# Mutations in a minibinder against a bacterial ASCH domain-containing protein

The target was a bacterial ASCH domain-containing protein.

Target sequence: MIPEFVNGLRPLELGEPGELRSRLIDLIVNGNKRATAGALQWDYESGEPIEAVGEKFAVVGNNNEHVATIEITRVEVSRFADVPDEFALAEAEGDLTGDDFRESHLKFWNECGYDINDDSKIVLAYFELIEVHQ

Starting binder sequence: QTMIIRGALVTVRINKETNELRIKNRANLAAERAKTPEERAAFRQRLRDAIDRLEEVLEFVEEEGFSEEIEEGIEEVLEEMEEYLEEVEEEDQ

Here is the predicted structure of the unmutated complex.
Amino acid sequence: MIPEFVNGLRPLELGEPGELRSRLIDLIVNGNKRATAGALQWDYESGEPIEAVGEKFAVVGNNNEHVATIEITRVEVSRFADVPDEFALAEAEGDLTGDDFRESHLKFWNECGYDINDDSKIVLAYFELIEVHQ
Amino acid sequence: QTMIIRGALVTVRINKETNELRIKNRANLAAERAKTPEERAAFRQRLRDAIDRLEEVLEFVEEEGFSEEIEEGIEEVLEEMEEYLEEVEEEDQ
């Protein structure tokens, strides 16, 4: 369980704790992962704002510790059907095109119980690494 | 301050100062999407994981001295999910 703010920053929780989270953190730290996606209806609570340009996030590790800080550089809200190749590449999760993104994320989000269709709004948040802690 | 847990099938928000508890449970929606035997097995595991996470939340709120109302609210959802898991496991046999 994690507080809403870690060191005064909203937390960025990558995947489930374990090997996936470690791998995604490594991708951020090595500069390959420069974006993350959120499903507007499902990943944001009532009253929770989407990411804002210039906002910093606390990247959390497997014990919810603050392991890195990123800063949001670009935010777009897109229809699921319209997520572009550029974003899929920046997210660095193995998808090469928007179609790859749609296939993999439909499977993932359906497994989470999200009801995703072509018109579902996806928050496309681009960021840069500011600092690695430790 | 608000404490949050975001799990595969449940999101829990609690705030001791405002005495707020919100649980978003997506198990019914996930069940509707799990068709193949492999998908059903993954769904059952996610349901077990969600129950484990709710047990952790319950332990946390008991240790931190949250209100009886919050403890009871978490217990109620936990019991409902445990019953649901039993039904799903019997149905999938």

All structures and outcomes below were predicted by computer, and none was measured in the laboratory.

1. The first candidate made the mutations Ile5→Val/Leu9→Met in the starting binder, which served as the reference, and the predicted effect was strongly negative. Ile5, in the binder's first strand, had rested against target Met1, while loop residue Leu9 only grazed target Glu111 and Cys112. The candidate could not be placed reliably on the target. Valine's shorter side chain may have loosened the packing on Met1, but the two mutations could not be judged separately.

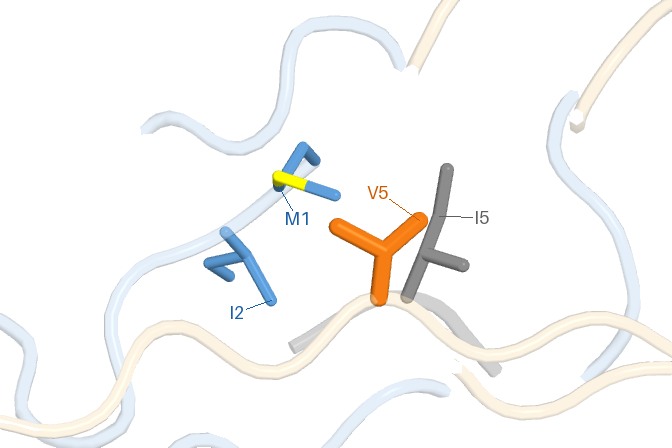
Ile5→Val overlaid on the reference pose near target Met1 and Ile2, with the old side chain in gray, the new one in orange and target residues in blue. Dashes in these pictures mark polar contacts in a single prediction; a bond that most other predictions lack is treated as absent in the text.

2. Arg33→Leu had a large negative predicted effect. From the binder's first helix, Arg33 had lain against target Asn110 and Asp115 and formed a salt bridge, a pairing of opposite charges, with the aspartate. With leucine, no dependable binding arrangement emerged. An uncharged side chain cannot keep that bridge, and this reference may have had too little support elsewhere to spare it.

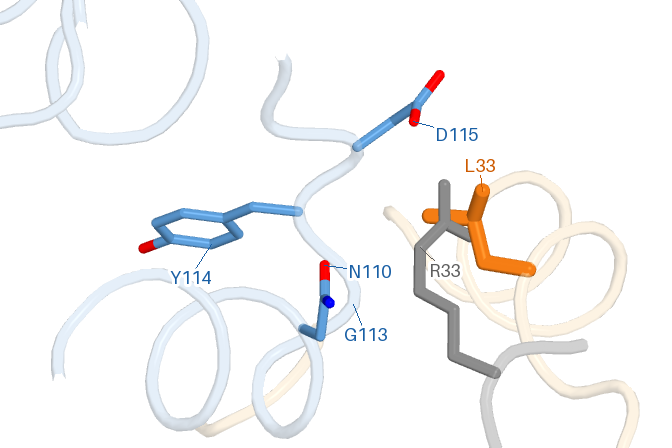
Arg33→Leu beside target Asn110, Gly113, Tyr114 and Asp115.

3. For Ile4→His/Ile14→Trp, the predicted effect was sharply negative. Binder Ile4 had made a backbone-to-backbone hydrogen bond with target Ile2 and touched target Glu4, while Ile14, in the second strand, contacted target Met1. The candidate's position on the target was uncertain. A polar histidine might have unsettled the strand pairing, or a bulky tryptophan might have crowded Met1.

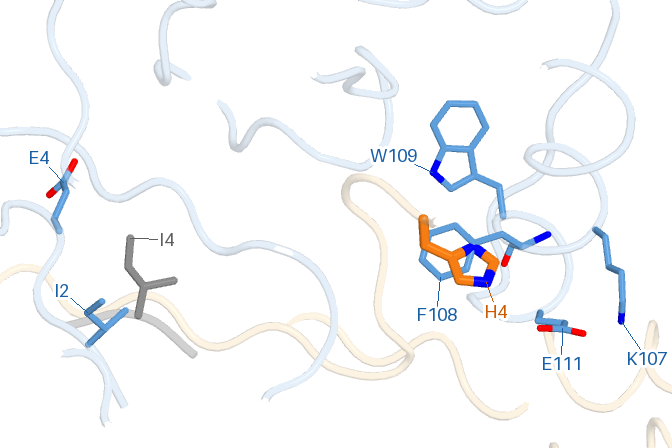
Ile4→His overlaid on the reference pose, with target residues including Ile2, Glu4 and Phe108.

4. Arg26→Tyr produced a strongly negative predicted effect. This binder loop arginine had nestled against target Trp42, Gly113 and Tyr114 and hydrogen-bonded to the backbone of target Cys112. No convincing complex was modelled with tyrosine. Although a ring can pack well among aromatic neighbours, it probably could not reproduce arginine's combination of flexible reach and hydrogen bonding.

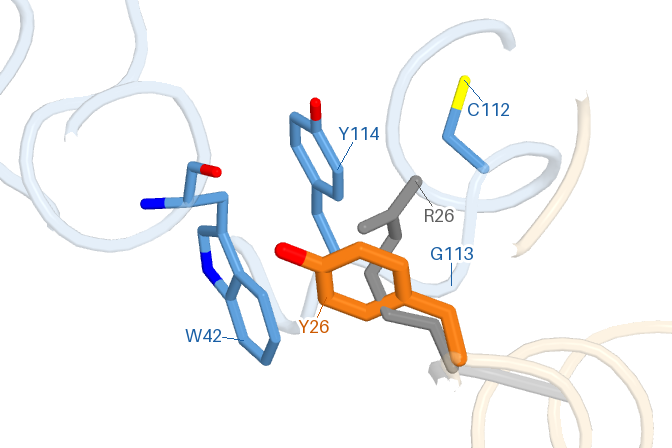
Arg26→Tyr superimposed on the reference pose near target Trp42, Cys112, Gly113 and Tyr114.

5. The pair Arg6→Tyr/Thr11→Asn gave a large negative predicted effect. Arg6, in the binder's first strand, had formed salt bridges with target Glu13 and Glu48, whereas Thr11, in the second, hardly reached target Glu45. The candidate had no well-defined placement. Losing a positive charge beside these glutamates was a plausible cause, though the asparagine could also have contributed.

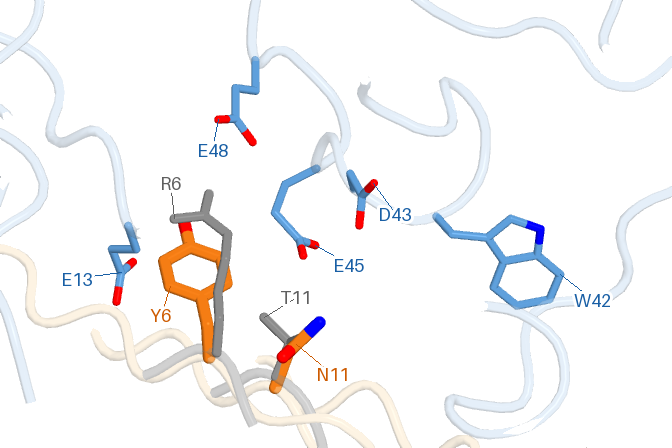
Arg6→Tyr/Thr11→Asn overlaid on the reference pose, with target residues including Glu13, Glu45 and Glu48.

6. With Arg46→Lys, the predicted effect was heavily negative. Arg46, in the binder's second helix, had leaned on target Glu111 and formed a salt bridge with it. Lysine kept the charge, yet the complex could no longer be modelled with confidence. This suggested that the site also needed arginine's longer reach or its broad guanidinium group, which can engage both oxygens of a carboxylate.

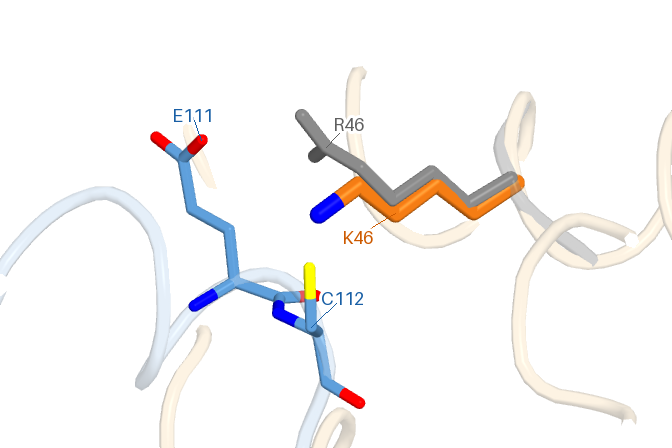
Arg46→Lys set on the reference pose beside target Glu111 and Cys112.

7. The single mutation Arg6→Gly was strongly negative in its predicted effect. It removed the side chain that had paired with target Glu13 and Glu48, and left the binder without a reliable position. Here the loss could be assigned to position 6 alone. The missing salt bridges would fit both this result and candidate 5, although glycine may also have made the strand too flexible.

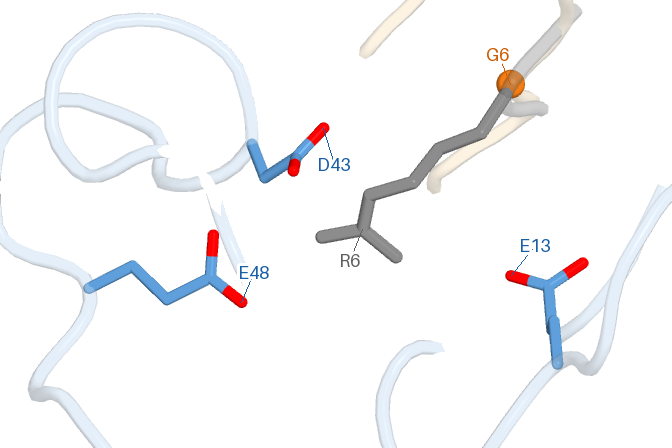
Arg6→Gly overlaid on the reference pose near target Glu13, Asp43 and Glu48.

8. Ile4→Arg/Ile14→Val had a sharply negative predicted effect. The binder's isoleucines had contacted target Met1, Ile2 and Glu4, and the new model was too uncertain to show what replaced those contacts. Together with candidate 3, this suggested that isoleucine's nonpolar, strand-favoring shape mattered at one or both positions, without revealing which.

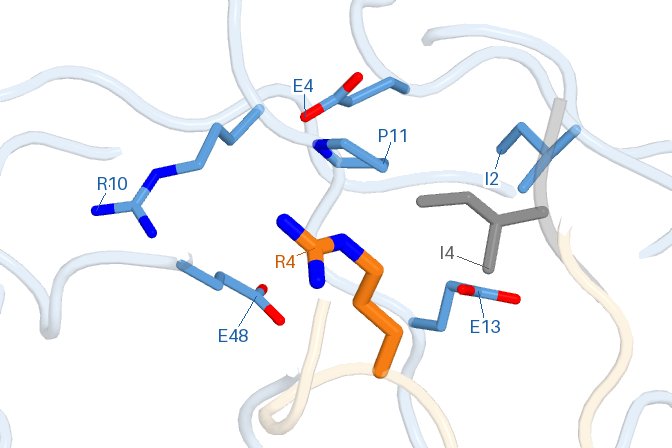
Ile4→Arg superimposed on the reference pose, with target residues including Ile2, Glu4 and Arg10.

9. The predicted effect of Thr2→Lys was negative. Thr2, in the binder's opening loop, had sat against target Glu4, held by a backbone-to-backbone hydrogen bond and further hydrogen bonding. Lysine offered a charge complementary to the glutamate, but yielded no trustworthy arrangement. A short side chain with a hydroxyl group may have suited this close approach better than a long, mobile one.

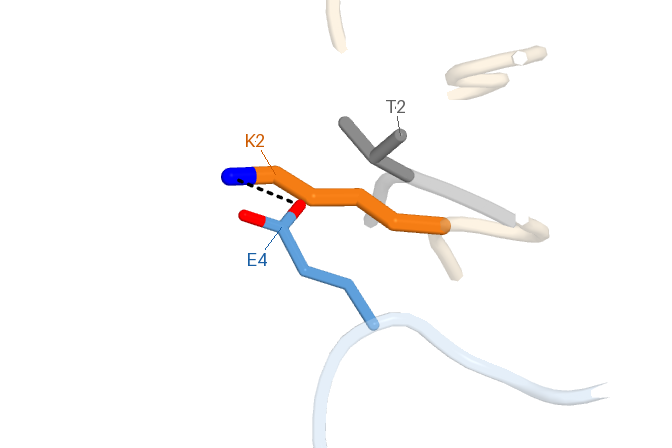
Thr2→Lys next to target Glu4.

10. Ala42→Arg had a positive predicted effect, and this candidate replaced the starting binder as the reference. Ala42, in the second helix, had made no consistent contact with the target. Arginine reached target Glu111, packing against it and adding a salt bridge to a residue also engaged by binder Arg46. Elsewhere, binder Arg33 gained a hydrogen bond to target Asn110. The long, positively charged side chain probably helped anchor the binder to this target helix.

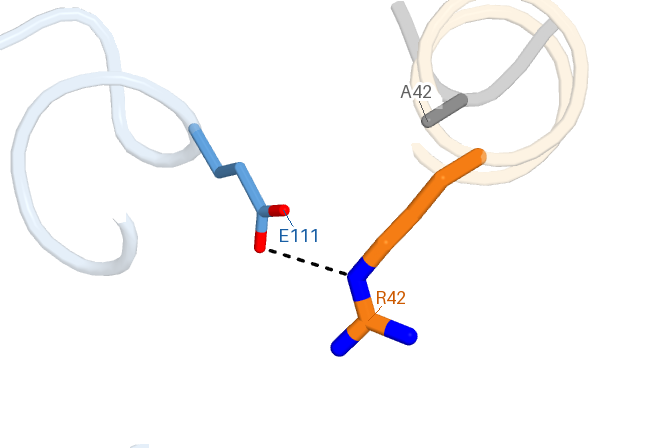
Ala42→Arg next to target Glu111.

11. Made on the new reference, Met3→Leu/Leu9→Ile had a large negative predicted effect. Binder Met3 had stretched across target Met1, Ile2 and Pro3, and binder Leu9 had contacted target Cys112. No clear binding mode remained. Both replacements were hydrophobic, so a change in shape was the likelier problem, but neither could be singled out.

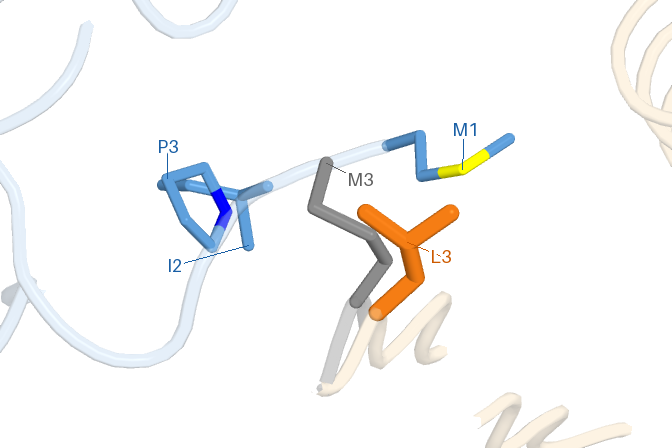
Met3→Leu overlaid on the reference pose beside target Met1, Ile2 and Pro3.

12. For Arg26→Gly/Phe60→Tyr, the predicted effect was strongly negative. Binder Arg26 had engaged target Trp42 and the stretch from Cys112 to Tyr114, while Phe60, in the binder's second helix, touched target Met1. The candidate could not be positioned with any certainty. Losing the arginine would be consistent with candidate 4, although tyrosine's added hydroxyl might also have been unwelcome near the nonpolar methionine.

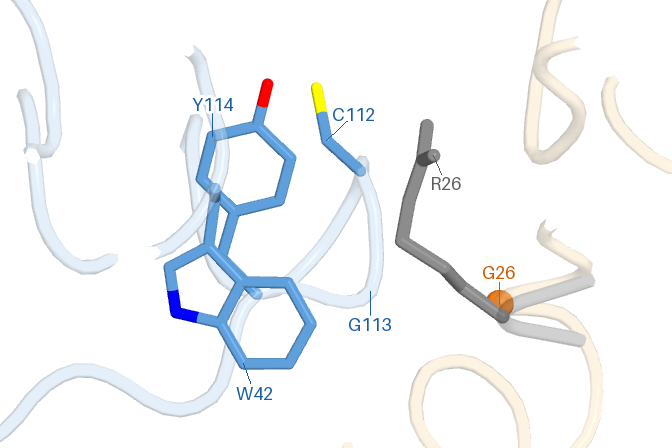
Arg26→Gly set on the reference pose near target Trp42, Cys112, Gly113 and Tyr114.

13. Ala30→Glu brought a heavily negative predicted effect. Ala30, in the binder's first helix, had only brushed target Asn110, Glu111 and Gly113, and with glutamate the modelled complex became unreliable. Light contact need not mean spare room. The larger side chain may have crowded the target, and its charge may have repelled Glu111.

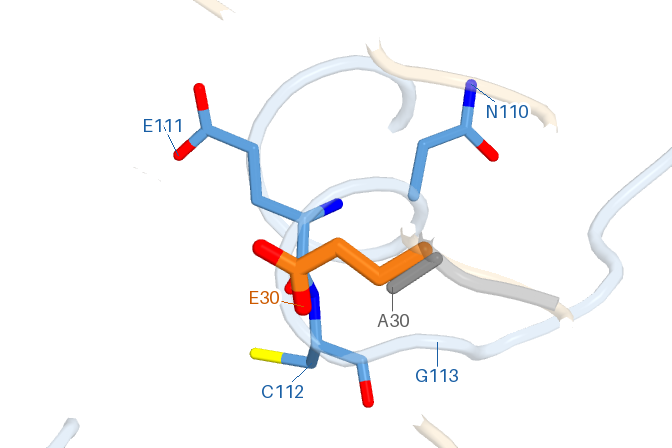
Ala30→Glu overlaid on the reference pose beside target Asn110, Glu111, Cys112 and Gly113.

14. Arg33→Leu was tried again, and this time the predicted effect was positive, so it joined Arg42 in the reference. Arg33 had contacted and hydrogen-bonded to target Asn110, bonded to the backbone of target Tyr114 and paired with target Asp115. Leucine gave up the polar interactions and simply lay against Asn110 and Asp115. Only Arg42 distinguished this candidate from candidate 2, so its extra salt bridge may have made the one at position 33 dispensable. The contacts did not explain why leucine then did better.

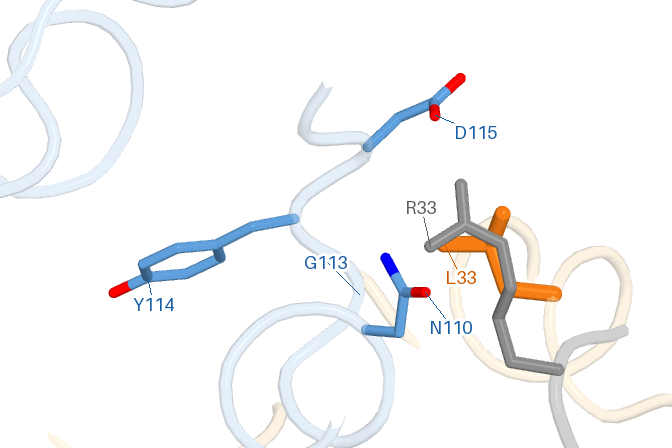
Arg33→Leu with target Asn110, Gly113, Tyr114 and Asp115.

15. Ile5→Leu/Asp49→Ser gave a positive predicted effect, and both mutations were carried into the reference. Binder Leu5 touched target Met1, as isoleucine had, while position 49, in the second helix, had no persistent target contact before or after. Leucine may have fitted Met1 more comfortably, or serine may have helped by reducing negative charge on a binder facing an acidic surface. The contacts did not settle the matter.

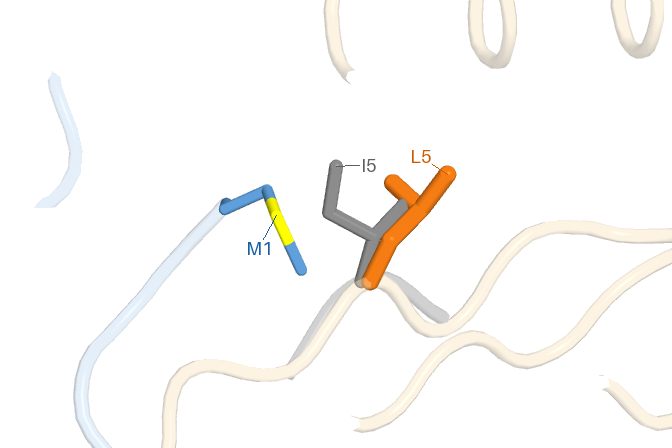
Ile5→Leu next to target Met1.

16. On its own, Met3→Leu had an essentially neutral predicted effect, and the reference kept methionine. Leucine preserved the contacts with target Met1 and Pro3 but lost the one with target Ile2. This raised the possibility that Leu9→Ile had caused the loss in candidate 11. However, the reference had changed in between and might simply have become more tolerant.

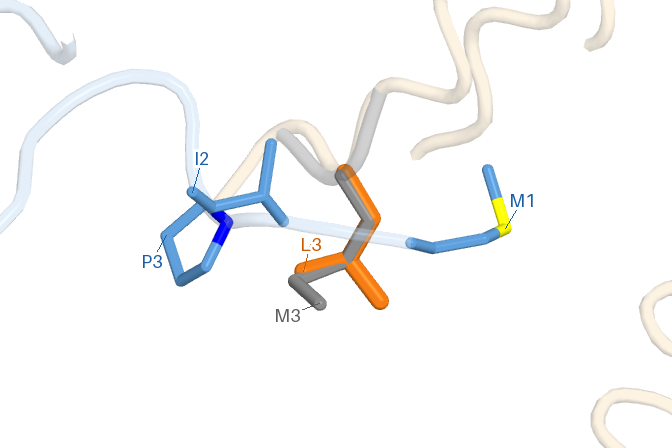
Met3→Leu beside target Met1, Ile2 and Pro3.

17. With Val57→Gly, the predicted effect was sharply negative. Val57, in the binder's second helix, had been among the nonpolar side chains surrounding target Met1, and without it no secure placement was found. Glycine probably left a gap in that pocket, and may also have destabilized the helix.

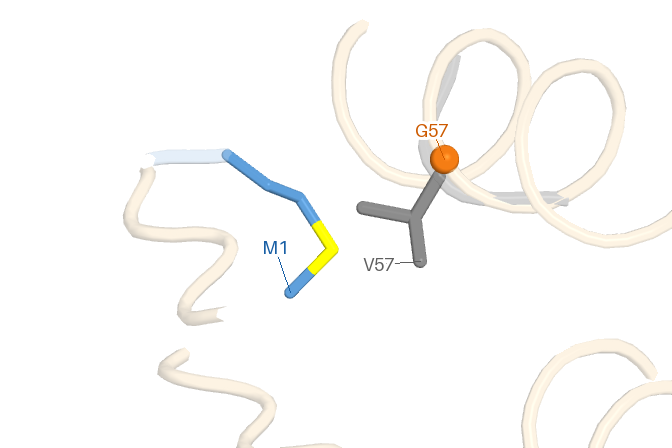
Val57→Gly superimposed on the reference pose near target Met1.

18. Arg46→Glu had a large negative predicted effect. Binder Arg46 had formed salt bridges with target Glu16 and Glu111, whereas glutamate placed a negative charge close to Glu111. Exchanging attraction for repulsion was the likely cause. Read alongside the lysine in candidate 6, the result suggested that both charge and side-chain geometry mattered here.

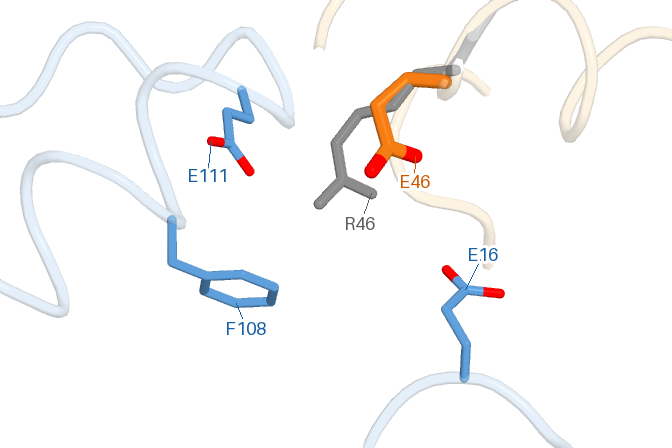
Arg46→Glu with target Glu16, Phe108 and Glu111.

The best design overall was candidate 15, which carried Ile5→Leu/Arg33→Leu/Ala42→Arg/Asp49→Ser. The combined predicted effect relative to the starting binder was strongly positive, and the interface was modelled with confidence.

Final binder sequence: QTMILRGALVTVRINKETNELRIKNRANLAAELAKTPEERARFRQRLRSAIDRLEEVLEFVEEEGFSEEIEEGIEEVLEEMEEYLEEVEEEDQ

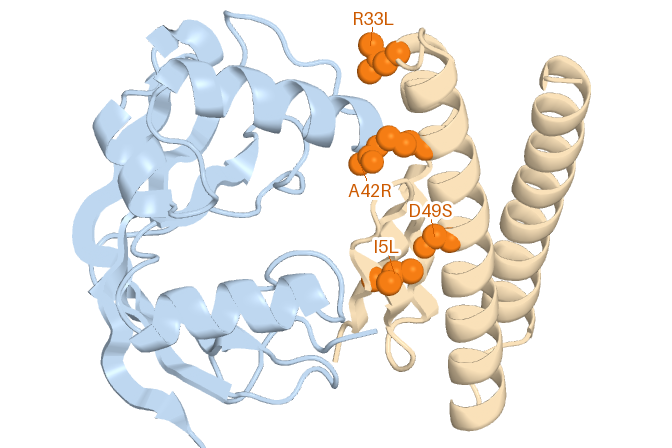
The whole final complex, with the target in pale blue, the binder in pale orange and the side chains that differ from the start as orange spheres.

The predictions favored a binder that surrounded target Met1 with nonpolar side chains, supplied by Met3, Leu5, Ile14, Val57 and Phe60, with leucine tolerated at position 3 in the best design. Alongside this pocket, binder Thr2 and Ile4 paired their backbones with target Glu4 and Ile2. Around target Trp42 and Gly113, the favored arrangement combined binder Arg26 and Leu29 with a small alanine at position 30, while binder Leu9 met target Cys112.

For the target's acidic residues, the predictions favored binder arginines: Arg6 facing target Glu48, Arg42 facing target Glu111, and Arg46 bridging target Glu16 and Glu111. Binder Arg13 and Lys24 added salt bridges to target Glu4 and Glu45, though neither was varied. Leucine was preferred at position 33 only once Arg42 was present. On these predictions, the changes to avoid were replacing binder Arg6, Arg26 or Arg46 (the last even with lysine), putting lysine at position 2, removing the side chain at position 57, and placing a negative charge near target Glu111.